Reshaping a nanobody interface against toxin YoeB

The starting design is a 121-residue nanobody that lies against the bacterial toxin YoeB using all three of its CDR loops and part of its framework.

Target sequence: MKITFVPNGWEDYVYWQTTDRKILKKINQLIDDITRDDPFTGIGKPEPLRHHLSGAWSRRINDEHRLVYLVSDDNLVILSARYHYDP

Starting nanobody: QVQLQESGGGLVQPGSSLRLSCAASGFTFGEILDAWVRQAPGKGPEWVSSILVENGETWYATSVKGRFSISRDNPSKTLYLQMNSLRPEDSAVYYCARLILPKGGPPLLYRGQGTQVTVSS

Co-folded model of the target and the binder:
């Protein structure tokens, strides 16, 4: 499975590289889990973003941050890896 | 404030084609993903297709792959759905949706009011 970062997703990933390596390790674990078998079950409580309204999904990095992603047949697209949805 | 408005729905026979449009009023920075979602009476929403604003990459639900085509005119920010070989099970209200990832804040999702598509056998 290919892994694609849109510019926002890459900025978040790089942010964690210099800010908190524990969070970066968690993101790497989530990406590994997404690409291993079923992208929509596994660690981090995978949920559709806003009840399937976009095709995007989220997984928990921690209480404050979420990994937001899309999956095509052969491509994982990382949209965001910082903050979480819902006020 | 962003508002989205769908158009192009109607009553058609099976095998027909329709082209849906989604126009936006208002503008925000950080648009990343546009989508079409449909909802038939008595059912939950069903994701149909998405397009990545950055590079135009597209995704489709298996139920529509090969028959539907999503596209976006980036200057006008208009989203389209070309629906070919329509079937009665495609009958639904079709909504466009727009995902925005603002800097320093949570994702925002906007949805339009919907346009009815009815495929009558």
């Amino acid at each position: 499975m290919k892994i694609t970062f849109v510019p926002n997703g890459w900025e978040d990933y790089v942010y964690w590289q210099t800010t908190d390596r524990k969070i970066l390790k968690k993101i790497n674990q989530l990406i590994d889990d997404i690409t291993r078998d079923d992208p929509f079950t596994g660690i981090g409580k995978p949920e559709p973003l806003r009840h399937h309204l976009s095709g995007a999904w989220s997984r928990r990095i921690n209480d404050e941050h979420r990994l937001v992603y899309l999956v095509s047949d052969d491509n994982l697209v990382i949209l965001s890896a910082r903050y979480h949805y819902d006020p | 404030q962003v508002q989205l408005q769908e158009s192009g729905g109607g009553l058609v026979q099976p095998g027909s084609s329709l082209r849906l449009s989604c126009a936006a009023s208002g503008f925000t920075f950080g648009e990343i993903l546009d989508a079409w979602v449909r909802q038939a009476p008595g059912k939950g929403p069903e994701w149909v297709s998405s397009i990545l604003v950055e590079n135009g990459e597209t995704w489709y639900a298996t139920s529509v792959k090969g028959r539907f085509s999503i596209s976006r005119d980036n200057p006008s920010k208009t989203l389209y759905l070309q629906m070919n070989s329509l079937r009665p099970e495609d009958s639904a209200v079709y909504y466009c949706a727009r995902l925005i990832l603002p800097k320093g804040g949570p994702p925002l999702l906007y949805r339009g009011q919907g346009t009815q598509v009815t495929v009558s056998s």

Every structure here, like every gain, loss or neutral result, is computed rather than measured.

In CDR1, Ile32 touches YoeB Val6 and Leu79, and Leu33 meets YoeB Ser54 and Leu70. In CDR2, Leu52 rests on YoeB Val6, Glu57 hydrogen-bonds to YoeB Asn75, and Trp59 covers the target's strand residues Leu70, Ser72 and Val77. Framework Val37 and Trp47 lie along the target's Leu53 to Gly55 loop. In CDR3, Leu101 contacts YoeB Asn8 and Leu79, and Leu109 contacts YoeB Arg50 and Leu53.

Each candidate is built on the current lead, initially this design, and compared with it. Residues belong to the nanobody unless assigned to the target.

The first candidate, Leu52→Phe in CDR2 with Leu109→Trp in CDR3, scores far below the start. Both leucines were already against the target, so larger rings may crowd it. No reliable binding arrangement emerges, however, leaving that idea unchecked.

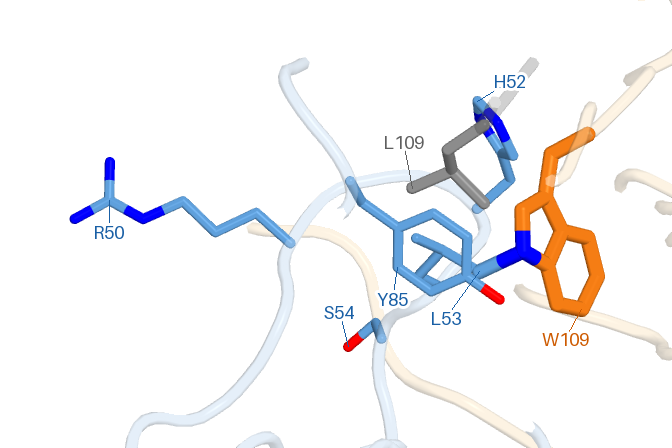
Leu109→Trp near YoeB Arg50, Leu53 and Tyr85, with the old side chain gray, the new one orange and target residues blue. These views use one predicted model apiece and draw its polar contacts as dashes; the text goes by what most predictions agree on, which may be fewer bonds.

Leu101→Tyr with Pro106→His, both in CDR3, is predicted to be harmful. Tyrosine brings bulk and a hydroxyl where leucine met YoeB Asn8 and Leu79, while the proline only grazed YoeB His84 and Tyr85. The new complex is too uncertain to show which change matters.

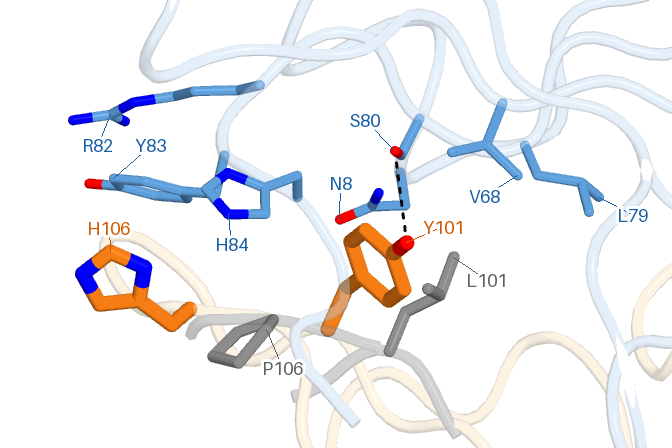
Leu101→Tyr and Pro106→His with YoeB Asn8, Leu79 and His84.

Combining Leu52→Gln with Ala97→Thr, at the base of CDR3, makes the modelled interface deteriorate sharply. A polar amide may be a poor partner for YoeB Val6, but again the nanobody cannot be placed with confidence.

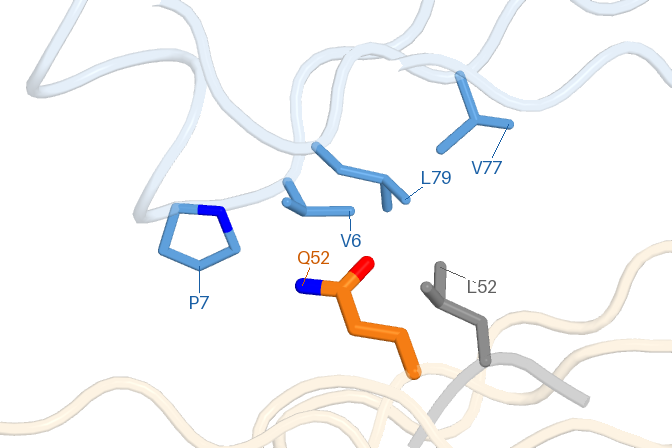
Leu52→Gln beside YoeB Val6, Pro7, Val77 and Leu79.

A candidate with Leu101→Phe, Leu108→Lys and Leu109→Glu in CDR3 scores far above the start. Phe101 keeps the leucine's partners and also reaches YoeB Ser80. Glu109 lies against YoeB Leu49, Leu53 and Tyr85 and hydrogen-bonds to the target's Ser54 and Tyr85, which a leucine side chain cannot do. Lys108 hardly touches the target. In CDR1, Glu31 gains a bond to the backbone of YoeB Asn8. Broader packing and new polar bonds plausibly share the credit, and all three substitutions enter the current lead.

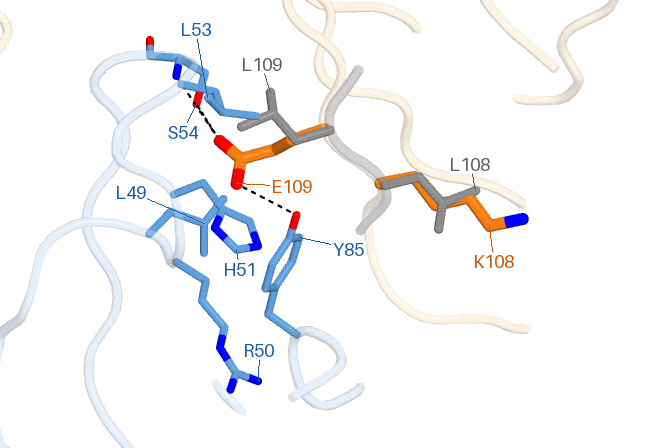
Leu109→Glu and Leu108→Lys with YoeB Leu49, Leu53, Ser54 and Tyr85.

Trp59→Tyr with Phe101→Leu is predicted to be very damaging. Tyrosine retains the tryptophan's partners, but Leu101 loses YoeB Leu79 and Ser80, and Glu31 lets go of the target's helical Pro7 and Asn8. Position 101 therefore looks the likelier cause.

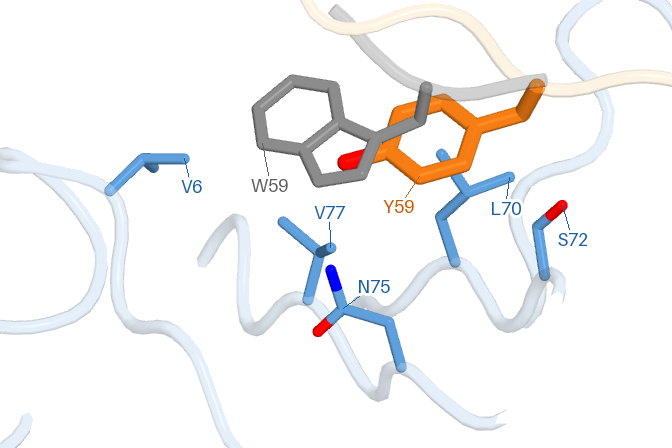
Trp59→Tyr beside YoeB Leu70, Ser72 and Val77.

With Ala35→Phe in CDR1 and Phe101→Glu, the design greatly underperforms in silico. There is no dependable structure to inspect, though a large ring near YoeB Ser54 and a charge beside the nonpolar YoeB Leu79 could each be costly.

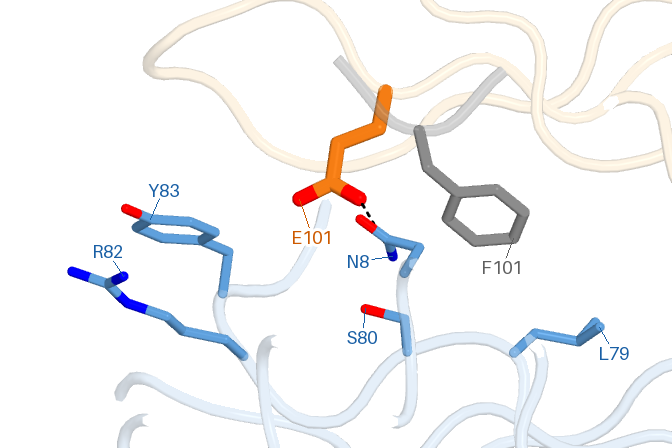
Phe101→Glu with YoeB Asn8, Leu79 and Ser80.

Phe101→Leu paired with Glu109→Asp scores far below the current lead. Aspartate keeps the charge but is one carbon shorter, and the hydrogen bonds to YoeB Ser54 and Tyr85 disappear, suggesting that reach matters. Leu101 and Glu31 also lose YoeB Asn8, so the cost may be shared.

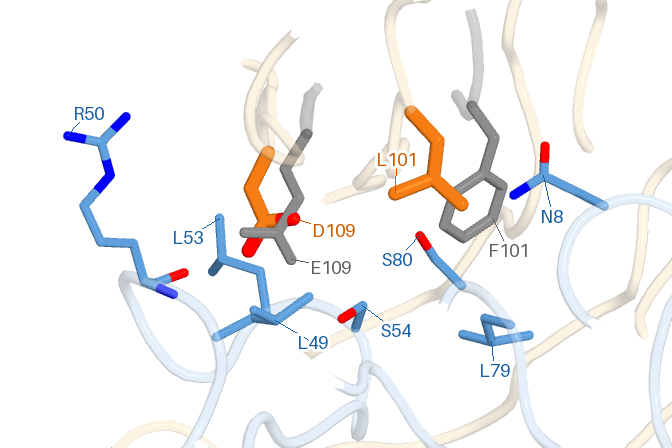
Glu109→Asp and Phe101→Leu with YoeB Asn8, Leu53, Ser54 and Leu79.

Glu31→Trp, Ser50→Ile and Pro106→Asn, one in each CDR, are together predicted to be harmful. Trp31 trades the backbone bond at YoeB Asn8 for a bond to YoeB Glu11. Ile50 meets YoeB Leu53 and Leu70, and Asn106 bonds to YoeB Asp86, while Leu99 in CDR3 leaves YoeB Leu49. New contacts evidently need not repay those they displace.

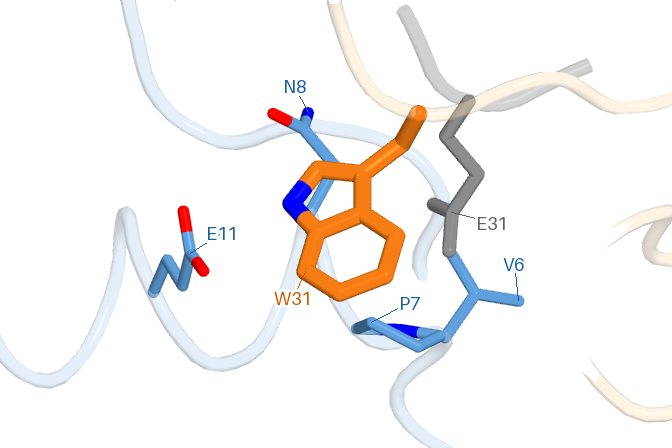
Glu31→Trp beside YoeB Pro7, Asn8 and Glu11.

With Lys103→Arg and Pro107→Trp in CDR3, the modelled interface improves. Arginine preserves the lysine's salt bridge to YoeB Glu11 and adds packing on the target's Pro7 and Asn8. Where proline met only YoeB Tyr85, tryptophan spreads across a patch that also includes the target's Leu49, Val68, Tyr83 and His84. Either larger side chain could be responsible, and both are carried forward.

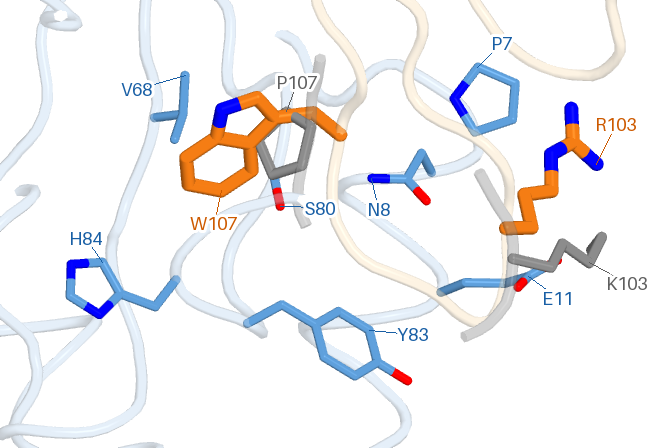
Pro107→Trp and Lys103→Arg with YoeB Asn8, Glu11, Val68 and Tyr83.

The combination Glu31→Leu, Phe101→Leu and Trp107→Pro underperforms the current lead in silico. Leu31 cannot make the glutamate's bond to the YoeB Asn8 backbone, Leu101 keeps only YoeB Leu79, and Pro107 keeps only YoeB Tyr85. The nanobody also shifts on the target.

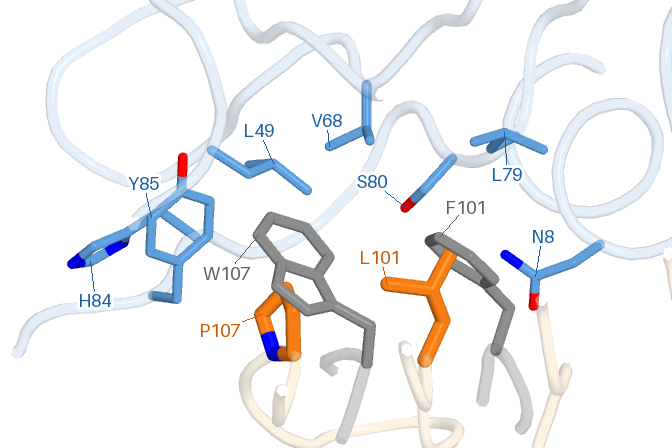
Trp107→Pro and Phe101→Leu with YoeB Val68, Leu79 and Tyr85.

In CDR2, Glu54→Leu, Glu57→Met and Trp59→Tyr are jointly predicted to be damaging. Position 54 moves from YoeB Pro7 to Val6. Met57 gives up hydrogen bonds to YoeB Ser72 and Asn75, and Tyr59 lacks the bond that tryptophan now makes to the YoeB Val71 backbone. These strands seem to favor polar partners as well as packing.

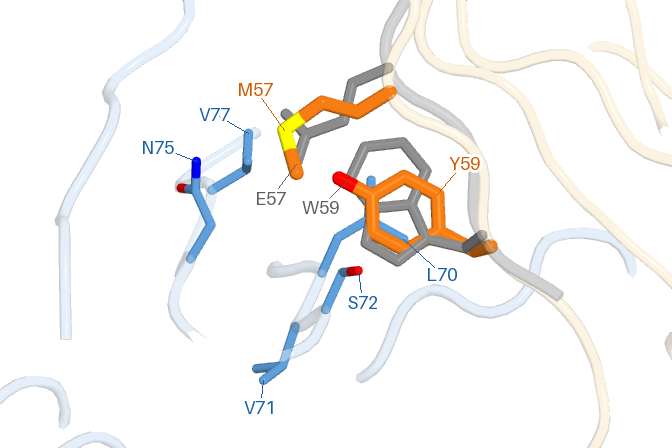
Trp59→Tyr and Glu57→Met with YoeB Val71, Ser72 and Asn75.

Leu52→Val and Glu57→Asp, joined by Tyr110→His in CDR3, score far below the current lead. The shortened CDR2 side chains appear to fall short: Val52 only brushes YoeB Val6, and Asp57 loses the bonds to YoeB Ser72 and Asn75. Glu31 also disengages, whereas Tyr110 had little contact to lose.

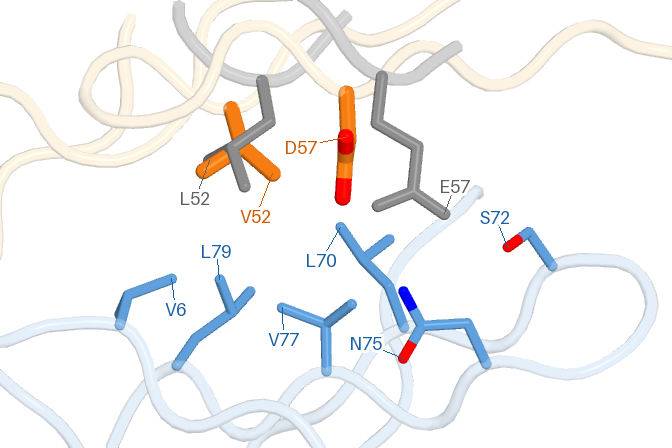
Leu52→Val and Glu57→Asp with YoeB Val6, Ser72 and Asn75.

After Phe101→Leu and Arg103→Phe, the modelled interface deteriorates markedly. Phe103 has no charge to pair with YoeB Glu11 and finds no lasting contact. Leu101 retains only YoeB Asn8, and Glu31 comes away again.

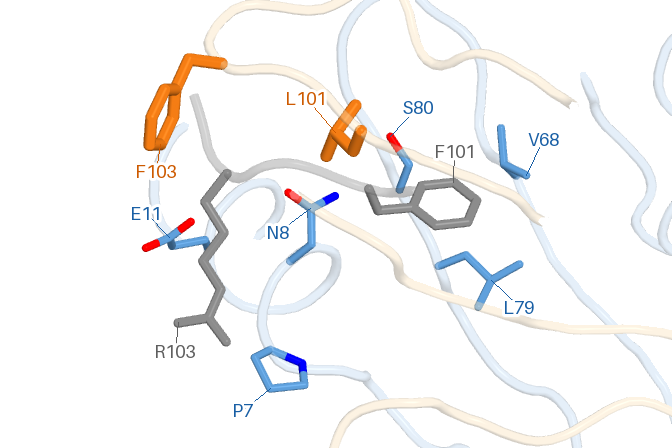
Phe101→Leu and Arg103→Phe with YoeB Asn8, Glu11 and Leu79.

Phe101→Ser, Arg103→Asn and Trp107→Tyr are predicted to be strongly harmful. Tyr107 forms hydrogen bonds with the target backbone at Tyr85 and Asp86, but the small serine abandons the ring's packing and the neutral asparagine loses the salt bridge. Those losses probably dominate.

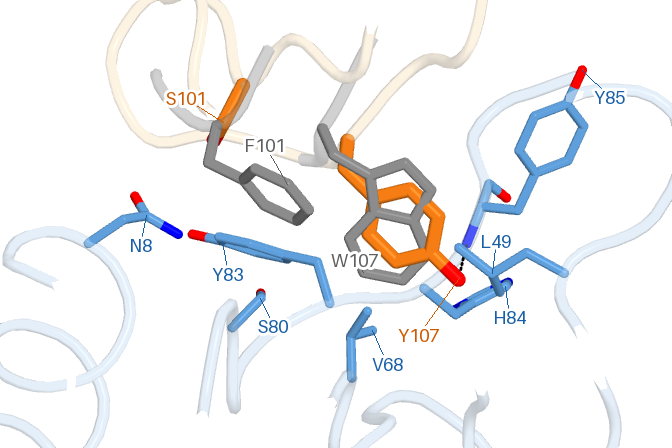
Trp107→Tyr and Phe101→Ser with YoeB Asn8, Val68 and Tyr85.

A candidate carrying Phe101→Leu, Trp107→Pro and Lys108→Ser underperforms by a wide margin in silico. Positions 101 and 107 both lose YoeB Val68 and Ser80, the nanobody moves, and Glu31 detaches. Neither lysine nor serine at 108 holds the target, so contacts say little about that substitution.

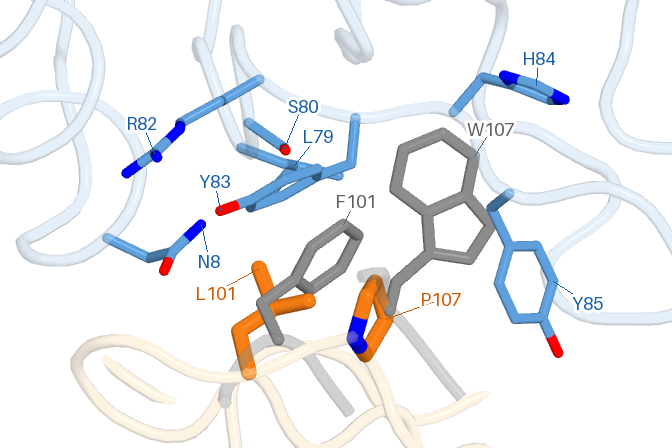
Trp107→Pro and Phe101→Leu with YoeB Leu79, Ser80 and Tyr85.

Ala97→Leu with Leu99→Phe is predicted to be tolerated, scoring about level with the current lead. Both larger side chains reach YoeB Leu53, but Trp107 loses the target's Arg66, Val68 and Tyr83. The gains and losses may cancel, and neither substitution is kept.

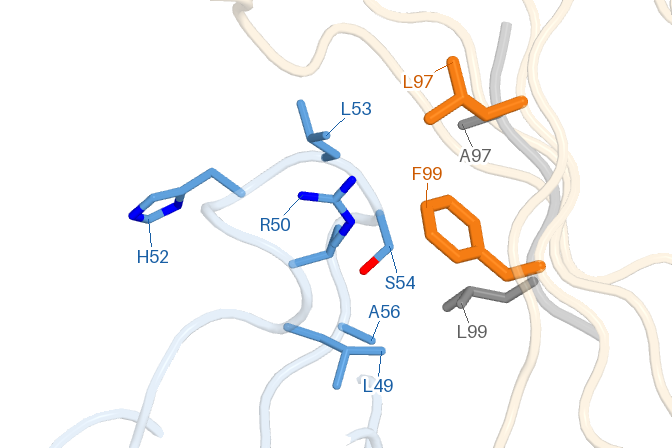
Leu99→Phe and Ala97→Leu with YoeB Arg50, Leu53 and Ser54.

Gly105→Ala with Trp107→Leu, both in CDR3, is predicted to be advantageous. Glycine barely reached YoeB Tyr83, whereas the alanine backbone hydrogen-bonds to it. Leu107 keeps only YoeB Tyr85 from the tryptophan's broad patch, so packing does not explain the gain. Alanine may steady the loop, though its effect is not isolated. Both substitutions join the current lead.

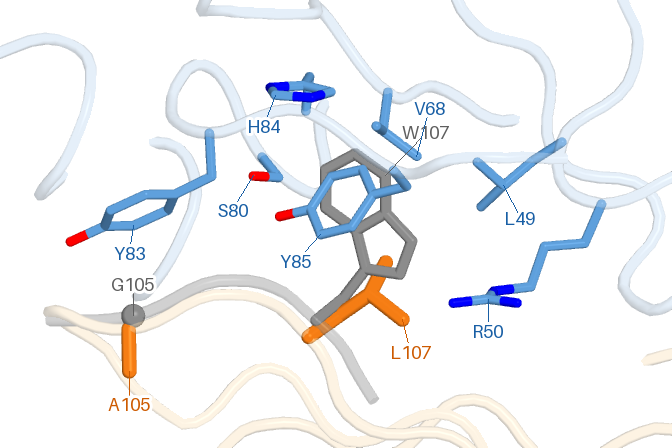
Trp107→Leu and Gly105→Ala with YoeB Val68, Tyr83 and Tyr85.

With Glu31→Leu, Glu57→Gln and Arg103→His, the design scores far below the current lead. Positions 31 and 103 both lose hydrogen bonds to YoeB Asn8, although His103 bonds to YoeB Glu11. Gln57 fails to keep the bonds to YoeB Ser72 and Asn75. Weakening polar anchors in every CDR at once is a likely explanation.

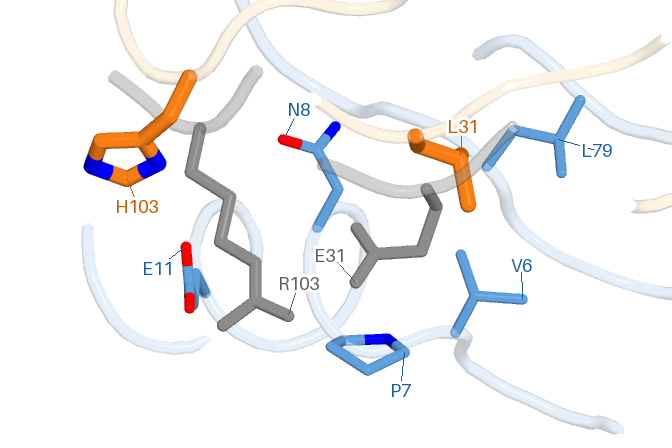
Glu31→Leu and Arg103→His with YoeB Val6, Asn8 and Glu11.

Gly104→Phe and Pro106→Asn in CDR3 make the modelled interface deteriorate severely. The glycine's backbone bond and the proline's packing, both to YoeB Tyr83, are lost. Asn106 bonds to YoeB His84 and Asp86 instead, and the nanobody shifts. Glycine and proline have unusual backbone preferences, so replacing them may distort this turn.

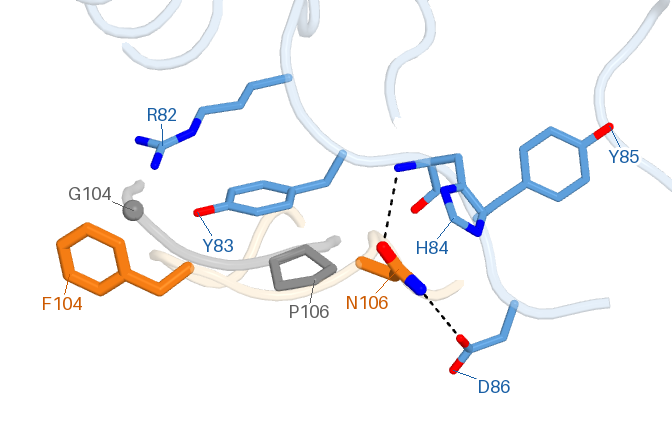
Pro106→Asn and Gly104→Phe with YoeB Tyr83, His84 and Asp86.

The best design overall carries Leu101→Phe, Lys103→Arg, Gly105→Ala, Pro107→Leu, Leu108→Lys and Leu109→Glu. It scores far above the start, and its interface is predicted with confidence.

Final nanobody: QVQLQESGGGLVQPGSSLRLSCAASGFTFGEILDAWVRQAPGKGPEWVSSILVENGETWYATSVKGRFSISRDNPSKTLYLQMNSLRPEDSAVYYCARLIFPRGAPLKEYRGQGTQVTVSS

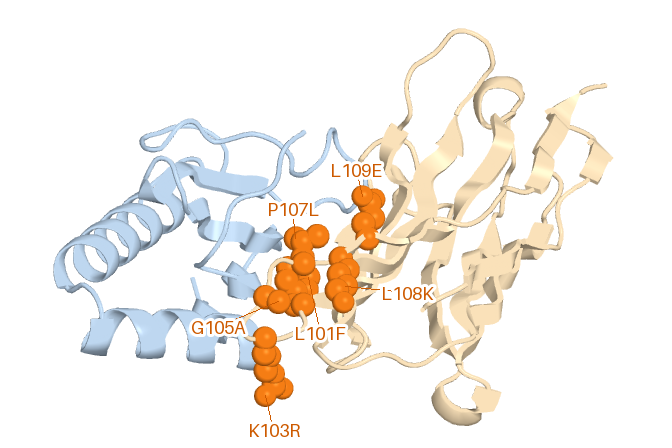
The final complex, with YoeB pale blue, the nanobody pale orange and side chains that differ from the start as orange spheres.

Against YoeB, the predictions favor a CDR3 that joins packing with well-placed hydrogen bonds, though substitutions always came in groups and individual preferences remain inferences. The most consistent is phenylalanine at 101, against the target's Asn8, Leu79 and Ser80: every candidate that removes it scores lower. Arginine at 103 suits the target helix around Glu11, and glutamate is favored at 109, although its early bonds are not among the final design's steady contacts. A Gly104, Ala105, Pro106 turn fits YoeB Tyr83, and alongside it leucine at 107 suffices for YoeB Tyr85.

Elsewhere, the predictions favor keeping Glu31 at the YoeB Asn8 backbone, Leu52 on YoeB Val6, and Glu57 and Trp59 on the strands around YoeB Ser72, with framework Val37 and Trp47 on the target's Leu53 loop. They argue against shortening the glutamates at 57 and 109, exchanging hydrogen-bonding side chains for nonpolar ones, changing the size or polarity of Leu52, or putting bulk at 104.